The starting design is an 80-residue minibinder with three helices, modeled against a bacterial STAS/SEC14 domain-containing protein.

Target sequence: MSVIRVEAQLTPGQLLEAVAQLPRSELKRFAEKVLALVPRQDRGRLSRTESSLLKKINQGVPEDLQARFDALVAKRQIGDLAAAEHDELLSLTEQLEALDAKRVGYLAELARYRRTSLPDLMTELGIKQPPYA

Starting binder sequence: DDDDDDEERLRSLKLDLQELGFRLAHSIAFRYSSNGDADSLDAAVALYFSIRSFKQEILKSGDKEKIEKAIAEFAALLRQ

Predicted starting complex, target first:
């Protein structure tokens, strides 16, 4: 009789419950394991000075990308979004999320340097929550 | 045709899941970064990417029932 291994990805609820129970050393190990699985291009480059981190954080979202996203969100809100525009909005949202993932990484690194939280850092920098309608 | 309605509903569910997943990942990351401690900041980023990865796998599946279930779970977690 063979042993069947089930490797299931945790749901967010299961993940939060597990992480809340971890002692500090296990929390660090968890973070290292998860971040090692994230492709380098998706989480941005580390080893930054505060000045270079601020530059990366302030790059923002391309203006044309943001404008098109906002237009499609407005059309969805009034029920005027065509099928092809649904597909476009899905694609634009993924592009915005990919940029945000890099920015979250830069913000976390700067927060570590300044010994502050992400919400406090965003307030200090005058940054609003990610663009989402 | 019922097939057209099903395709339109699936598109709408995908947009809803993307919105909720994006909000959830940020909400969780901000919650865990409250003290600026290096281990909690690393955990916050790890949680952000884990939630994003789970959402992306569900979206990629194209499975309407999985997407609906994830929407319900994400909404419940956001209410906490």

The binder's first helix runs from the target's Arg76 and Asp87, where it forms salt bridges, to the loop around Leu118. Its second helix sets nonpolar side chains against the target's Leu16, Val34 and Val104, among others, and its third rests near the target's Pro12. All structures and effects on binding here are computed estimates, with no experimental test behind them.

## Step 1: position 30

Can you tell me if phenylalanine 30 to leucine compromises binding? No, predicted binding is intact, and the current lead stays. Phe30, on the binder's first helix, lies against the target's Leu118, Pro119 and Met122. The smaller leucine gives up Met122 but keeps the others, so this nonpolar patch seems not to require an aromatic ring.

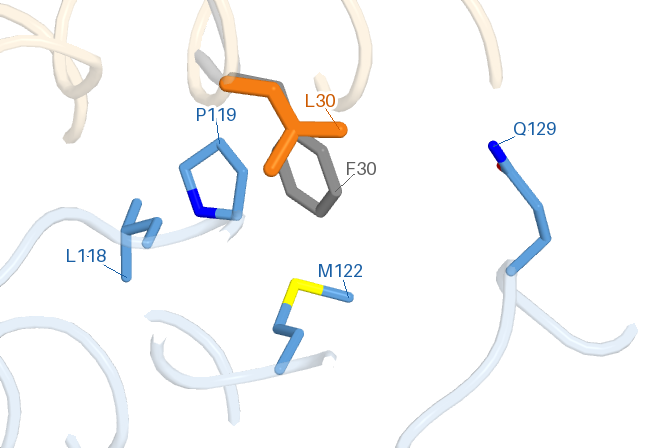
Phenylalanine 30 to leucine beside the target's Leu118, Pro119 and Met122, with the old side chain gray, the new one orange and target residues blue. Dashes in these pictures mark polar contacts in a single prediction; the text counts only contacts that most of the models share.

## Step 2: position 33

Could you check whether serine 33 to glycine gives the target a stronger partner? No, an equivalent one is predicted, and the replacement is left out. The binder's Ser33 touches the target's Leu118 and hydrogen-bonds to its backbone. Glycine makes a backbone-to-backbone hydrogen bond with the same residue, which may be why the side chain is dispensable.

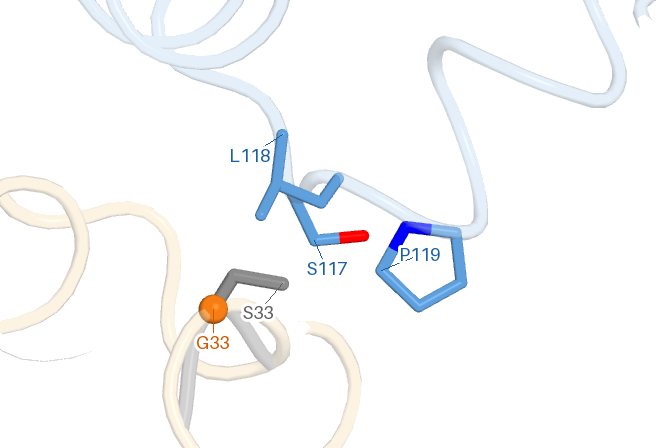
Serine 33 to glycine near the target's Ser117, Leu118 and Pro119.

## Step 3: position 38

Would one anticipate a drop in predicted binding from alanine 38 to glycine? No, better binding is predicted, and this becomes the current lead. Ala38, early in the binder's second helix, rests against the target's Arg112, whereas glycine only grazes it. The contacts do not explain the gain, though removing the methyl group may give the backbone room to settle.

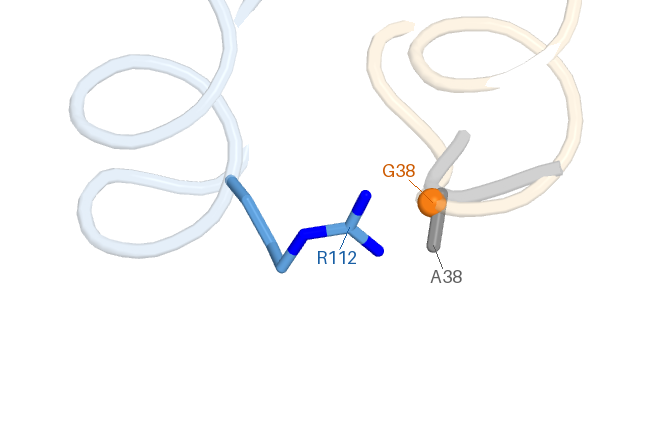
Alanine 38 to glycine beside the target's Arg112.

## Step 4: positions 29 and 33

Does pairing alanine 29 to tyrosine with serine 33 to tryptophan undermine the current lead? Yes, predicted binding falls sharply, and both are discarded. The binder's Ala29 brushes the target's Leu118, and Ser33 bonds to that residue's backbone. With the large rings in place, no reliable bound arrangement emerges. Crowding against the loop is plausible, but neither ring can be blamed alone.

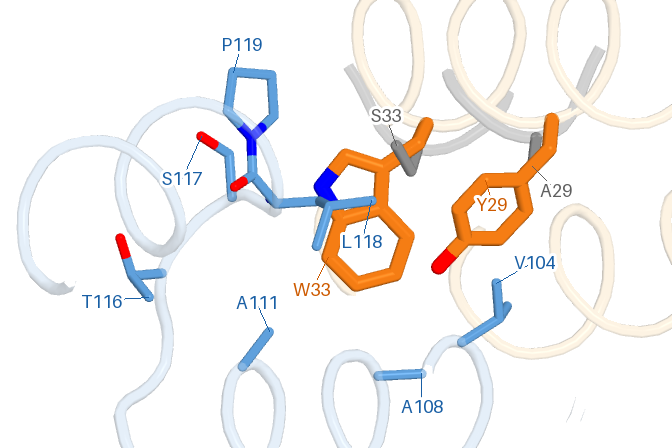
Alanine 29 to tyrosine and serine 33 to tryptophan near the target's Val104, Ala108, Ala111 and Leu118.

## Step 5: positions 18 and 30

Is there any binding penalty from glutamine 18 to glycine with phenylalanine 30 to tyrosine? Yes, a penalty is predicted, so the current lead stays. The binder's Gln18 hydrogen-bonds to the backbone of the target's Leu90 and touches Thr93, while glycine merely skims Glu97. Tyrosine keeps the target's Pro119 and Gln129 but loses Met122. Either the emptied site or the added hydroxyl could be responsible.

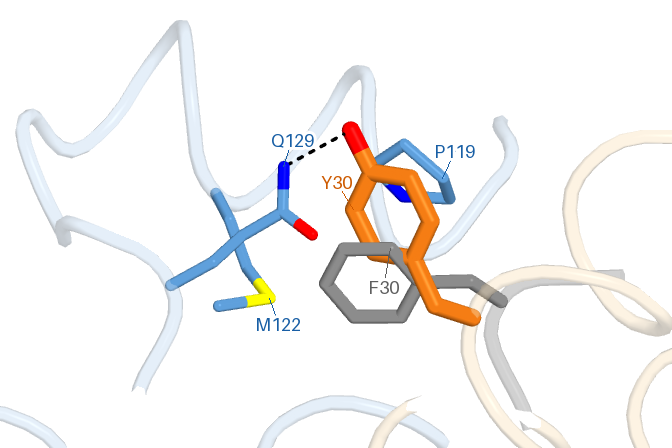
Phenylalanine 30 to tyrosine beside the target's Pro119, Met122 and Gln129.

## Step 6: positions 11 and 22

Would a variant with arginine 11 to aspartate and phenylalanine 22 to glutamate outcompete the current lead? No, it is predicted to lose badly and is dropped. The binder's Arg11 forms a salt bridge with the target's Asp87, and Phe22 lies against Glu97, Asp100, Pro130 and Tyr132. The variant cannot be placed on the target with confidence. Both replacements put negative charge near acidic residues, so repulsion is a likely cause.

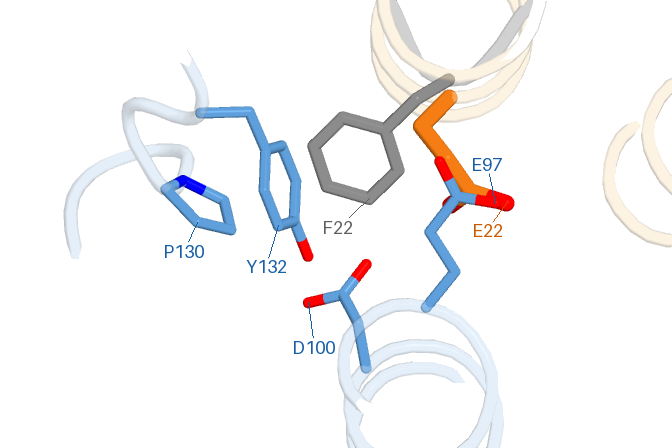
Phenylalanine 22 to glutamate near the target's Glu97, Asp100, Pro130 and Tyr132.

## Step 7: position 12

Can you tell me if serine 12 to glutamate compromises binding? It doesn't; it strengthens predicted binding and is carried forward. Ser12, on the binder's first helix, hydrogen-bonds to the target's Arg76. Glutamate turns that into a salt bridge and also reaches the target's His86, touching it and forming a hydrogen bond. A longer, acidic side chain appears well matched to this basic spot.

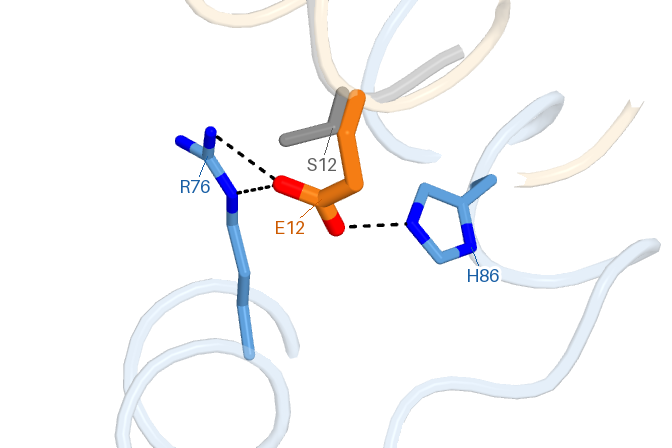
Serine 12 to glutamate beside the target's Arg76 and His86.

## Step 8: positions 49 and 57

Could you check whether phenylalanine 49 to valine with glutamate 57 to histidine makes a stronger partner? No, the prediction is a far weaker one, and neither is kept. Phe49, on the binder's second helix, nestles among the target's Val38, Asp42, Arg43 and Ala101, while valine only brushes Val34 and Val38. Position 57 goes from grazing the target's Gln9 to no lasting contact. The binder's Ala46 and Leu47 also lose contacts, hinting at a disturbed helix, though the replacements are not tested separately.

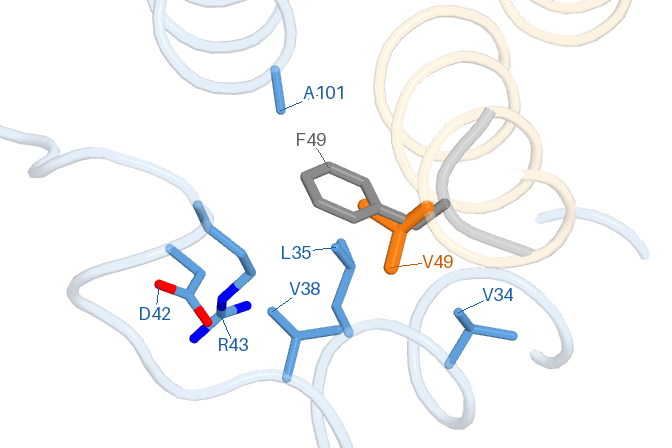
Phenylalanine 49 to valine among the target's Val34, Val38, Asp42, Arg43 and Ala101.

## Step 9: positions 18 and 33

Would one anticipate lower predicted affinity from glutamine 18 to histidine with serine 33 to glycine? No, better binding is expected, and both join the current lead. Histidine trades glutamine's bond to the target's Leu90 for one to Glu97, and lies along Thr93 and Glu94. Its polar ring can donate a hydrogen bond, which suits an acidic surface. The binder's Gly33 again bonds to the target's Leu118 backbone. Glycine alone was neutral in an earlier design, so histidine is the likelier contributor.

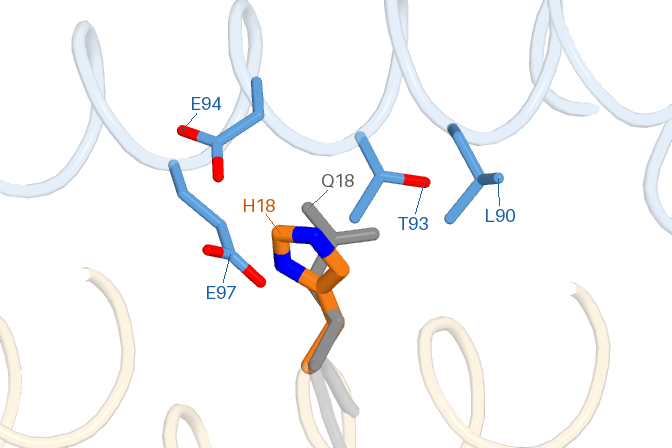
Glutamine 18 to histidine beside the target's Leu90, Thr93, Glu94 and Glu97.

## Step 10: positions 22 and 30

Does phenylalanine 22 to asparagine with phenylalanine 30 to leucine undermine the current lead? No, the pair builds on its predicted binding and is adopted. At position 22, contact shifts from the target's Glu97 and Asp100 to Tyr132. At position 30, leucine keeps the target's Pro119 and gains Leu118 while leaving Met122 and Gln129. Leucine alone made little difference earlier, so the benefit may come from withdrawing a greasy ring from acidic neighbors, although asparagine is never tried alone.

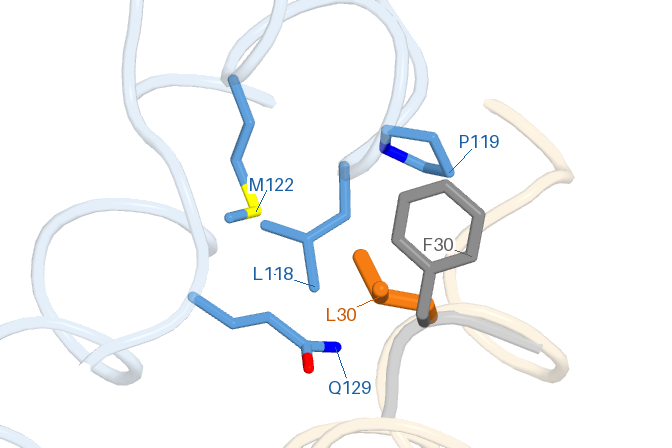
Phenylalanine 30 to leucine near the target's Leu118, Pro119, Met122 and Gln129.

## Step 11: position 48

Is there any binding penalty from tyrosine 48 to glycine? Yes, a severe one is predicted, and tyrosine stays. Tyr48, on the binder's second helix, covers the target's Ala101 and Val104. With glycine, no dependable complex is modeled. Removing the ring probably uncovers this nonpolar surface, and a flexible glycine in mid-helix may also destabilize the binder.

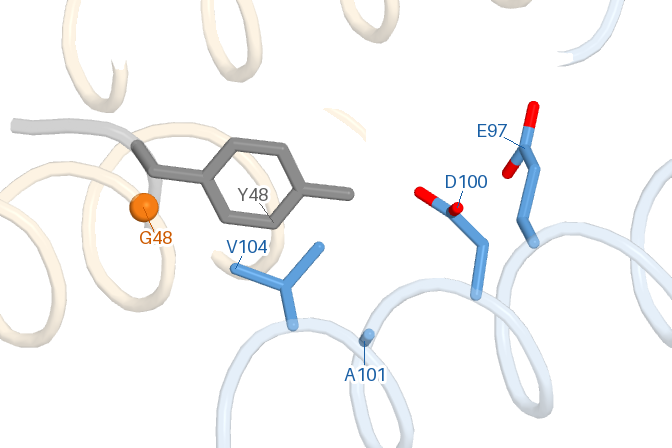
Tyrosine 48 to glycine near the target's Glu97, Asp100, Ala101 and Val104.

## Step 12: positions 34 and 49

Would a variant with serine 34 to leucine and phenylalanine 49 to lysine outcompete the current lead? No, it is expected to lose by a wide margin and is set aside. The binder's Ser34 rests on the target's Pro119, whereas leucine only skims Pro119 and Ser117. Lysine holds none of the contacts of Phe49. Positive charge may sit poorly near the target's Arg43, or leucine may be too bulky for the loop.

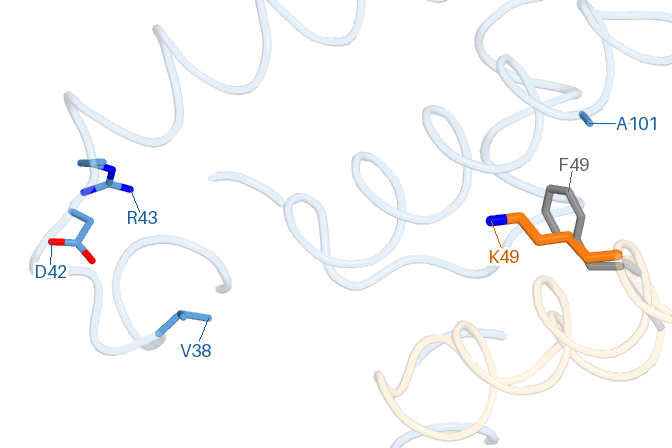
Phenylalanine 49 to lysine near the target's Val38, Asp42, Arg43 and Ala101.

## Step 13: position 77

Can you tell me if leucine 77 to glutamate compromises binding? No, predicted binding is about the same, and the current lead stands. Leu77, on the binder's third helix, meets the target's Pro12, Gly13 and Leu16. Glutamate retains only Gly13, while the binder's Glu73 gains contact with the target's Thr11. Tolerance of a charge suggests that this position lies at the rim of the interface.

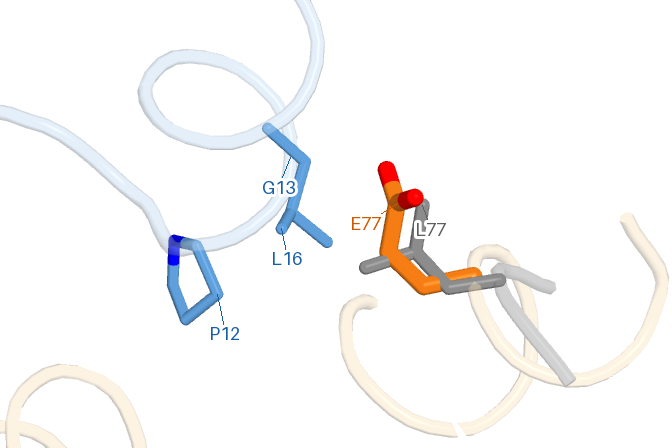
Leucine 77 to glutamate beside the target's Pro12, Gly13 and Leu16.

## Step 14: positions 8 and 76

Could you check whether glutamate 8 to tyrosine with alanine 76 to glutamate makes a stronger partner? No, an equivalent one is predicted, and neither is retained. The binder's Glu8 hardly reaches the target's His86, while tyrosine settles against it. Binder position 76 has no persistent target contact in either form. An added contact at the edge apparently need not bring a gain.

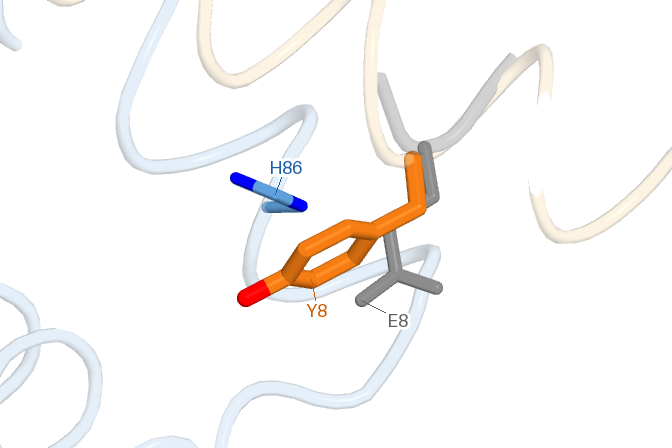
Glutamate 8 to tyrosine beside the target's His86.

## Step 15: positions 34 and 49

Would one anticipate a decline in predicted binding from serine 34 to alanine with phenylalanine 49 to asparagine? No, comparable binding is predicted, and the current lead remains. Alanine preserves the contact with the target's Pro119, but asparagine leaves the Phe49 site nearly empty, just grazing the target's Ala101. Losing the ring therefore cannot by itself explain the valine and lysine results. Their particular chemistry or their companion replacements may matter, and the contacts do not settle which.

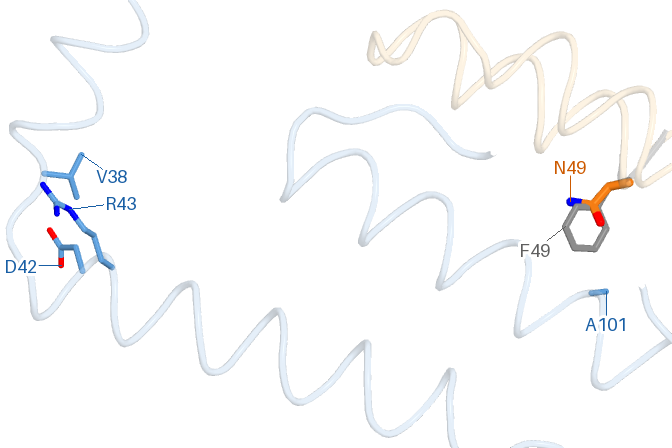
Phenylalanine 49 to asparagine near the target's Val38, Asp42, Arg43 and Ala101.

## Step 16: position 30

Does leucine 30 to tyrosine undermine the current lead? Yes, it weakens predicted binding, so leucine stays. The binder's Leu30 touches the target's Leu118 and Pro119, while tyrosine exchanges Leu118 for the polar Gln129. Since phenylalanine and leucine performed alike in step 1, the hydroxyl's polarity or extra length seems a likelier problem than the ring.

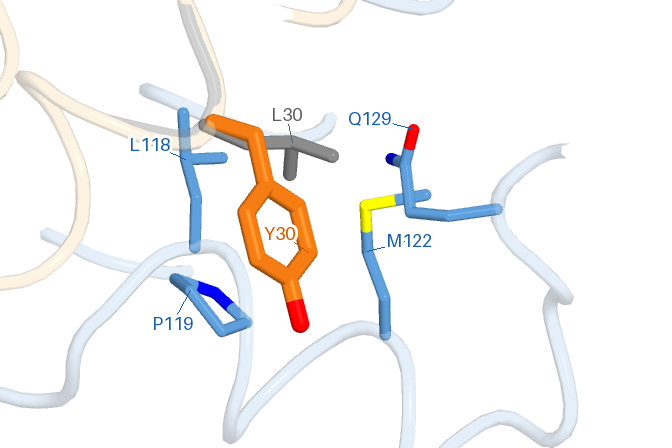
Leucine 30 to tyrosine beside the target's Leu118, Pro119, Met122 and Gln129.

## Step 17: positions 49 and 54

Would a variant with phenylalanine 49 to tyrosine and phenylalanine 54 to methionine outcompete the current lead? Plausibly not; they look evenly matched in the prediction, and neither replacement is kept. Tyrosine retains the target's Val38, Arg43 and Ala101, loses Asp42, and hydrogen-bonds to the Ala101 backbone. Flexible methionine keeps the target's Thr11 and Pro12 and adds Leu10 and Leu15. The binder's Leu47 loses the target's Leu16, so gains and losses may cancel.

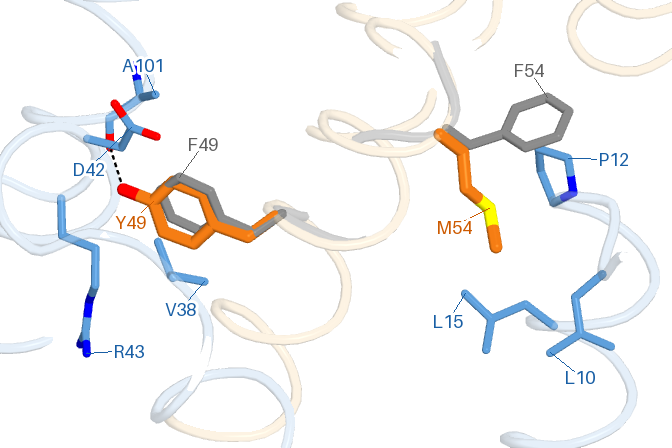
Phenylalanine 49 to tyrosine and phenylalanine 54 to methionine near the target's Leu10, Pro12, Leu15, Val38, Arg43 and Ala101.

## What the target asks of a binder

The best design overall comes from step 10 and carries Glu12, His18, Asn22, Leu30, Gly33 and Gly38. It is predicted to bind far better than the starting design, with a confidently modeled interface.

Final binder sequence: DDDDDDEERLRELKLDLHELGNRLAHSIALRYGSNGDGDSLDAAVALYFSIRSFKQEILKSGDKEKIEKAIAEFAALLRQ

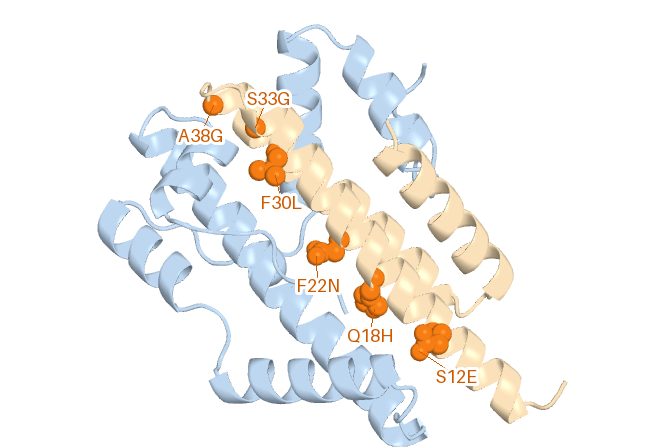
The whole final complex, with the target pale blue, the binder pale orange and side chains that differ from the start shown as orange spheres.

The predictions favor a nonpolar center on the binder's second helix, with Tyr48 covering the target's Ala101 and Val104. Ala46 and Leu47 extend that surface, though neither is varied. Around it they favor complementary polar groups: acidic Glu12 and Asp16 at the target's Arg76, basic Arg11 at Asp87, His18 bonding to Glu97, and neutral Asn22 beside Tyr132.

Near the target's Leu118 loop and Arg112, the predictions favor leucine or phenylalanine at binder position 30 and very small residues at 33 and 38. Position 49 accepts phenylalanine and, in the pairs tried, tyrosine or asparagine, while 8, 54, 76 and 77 appear forgiving.

The clearest replacements to avoid are glycine at 48 and tyrosine at 30. Large rings at 29 and 33, acids at 11 and 22, glycine at 18, leucine at 34, histidine at 57, and valine or lysine at 49 also warrant caution, though their predicted losses come only from paired replacements.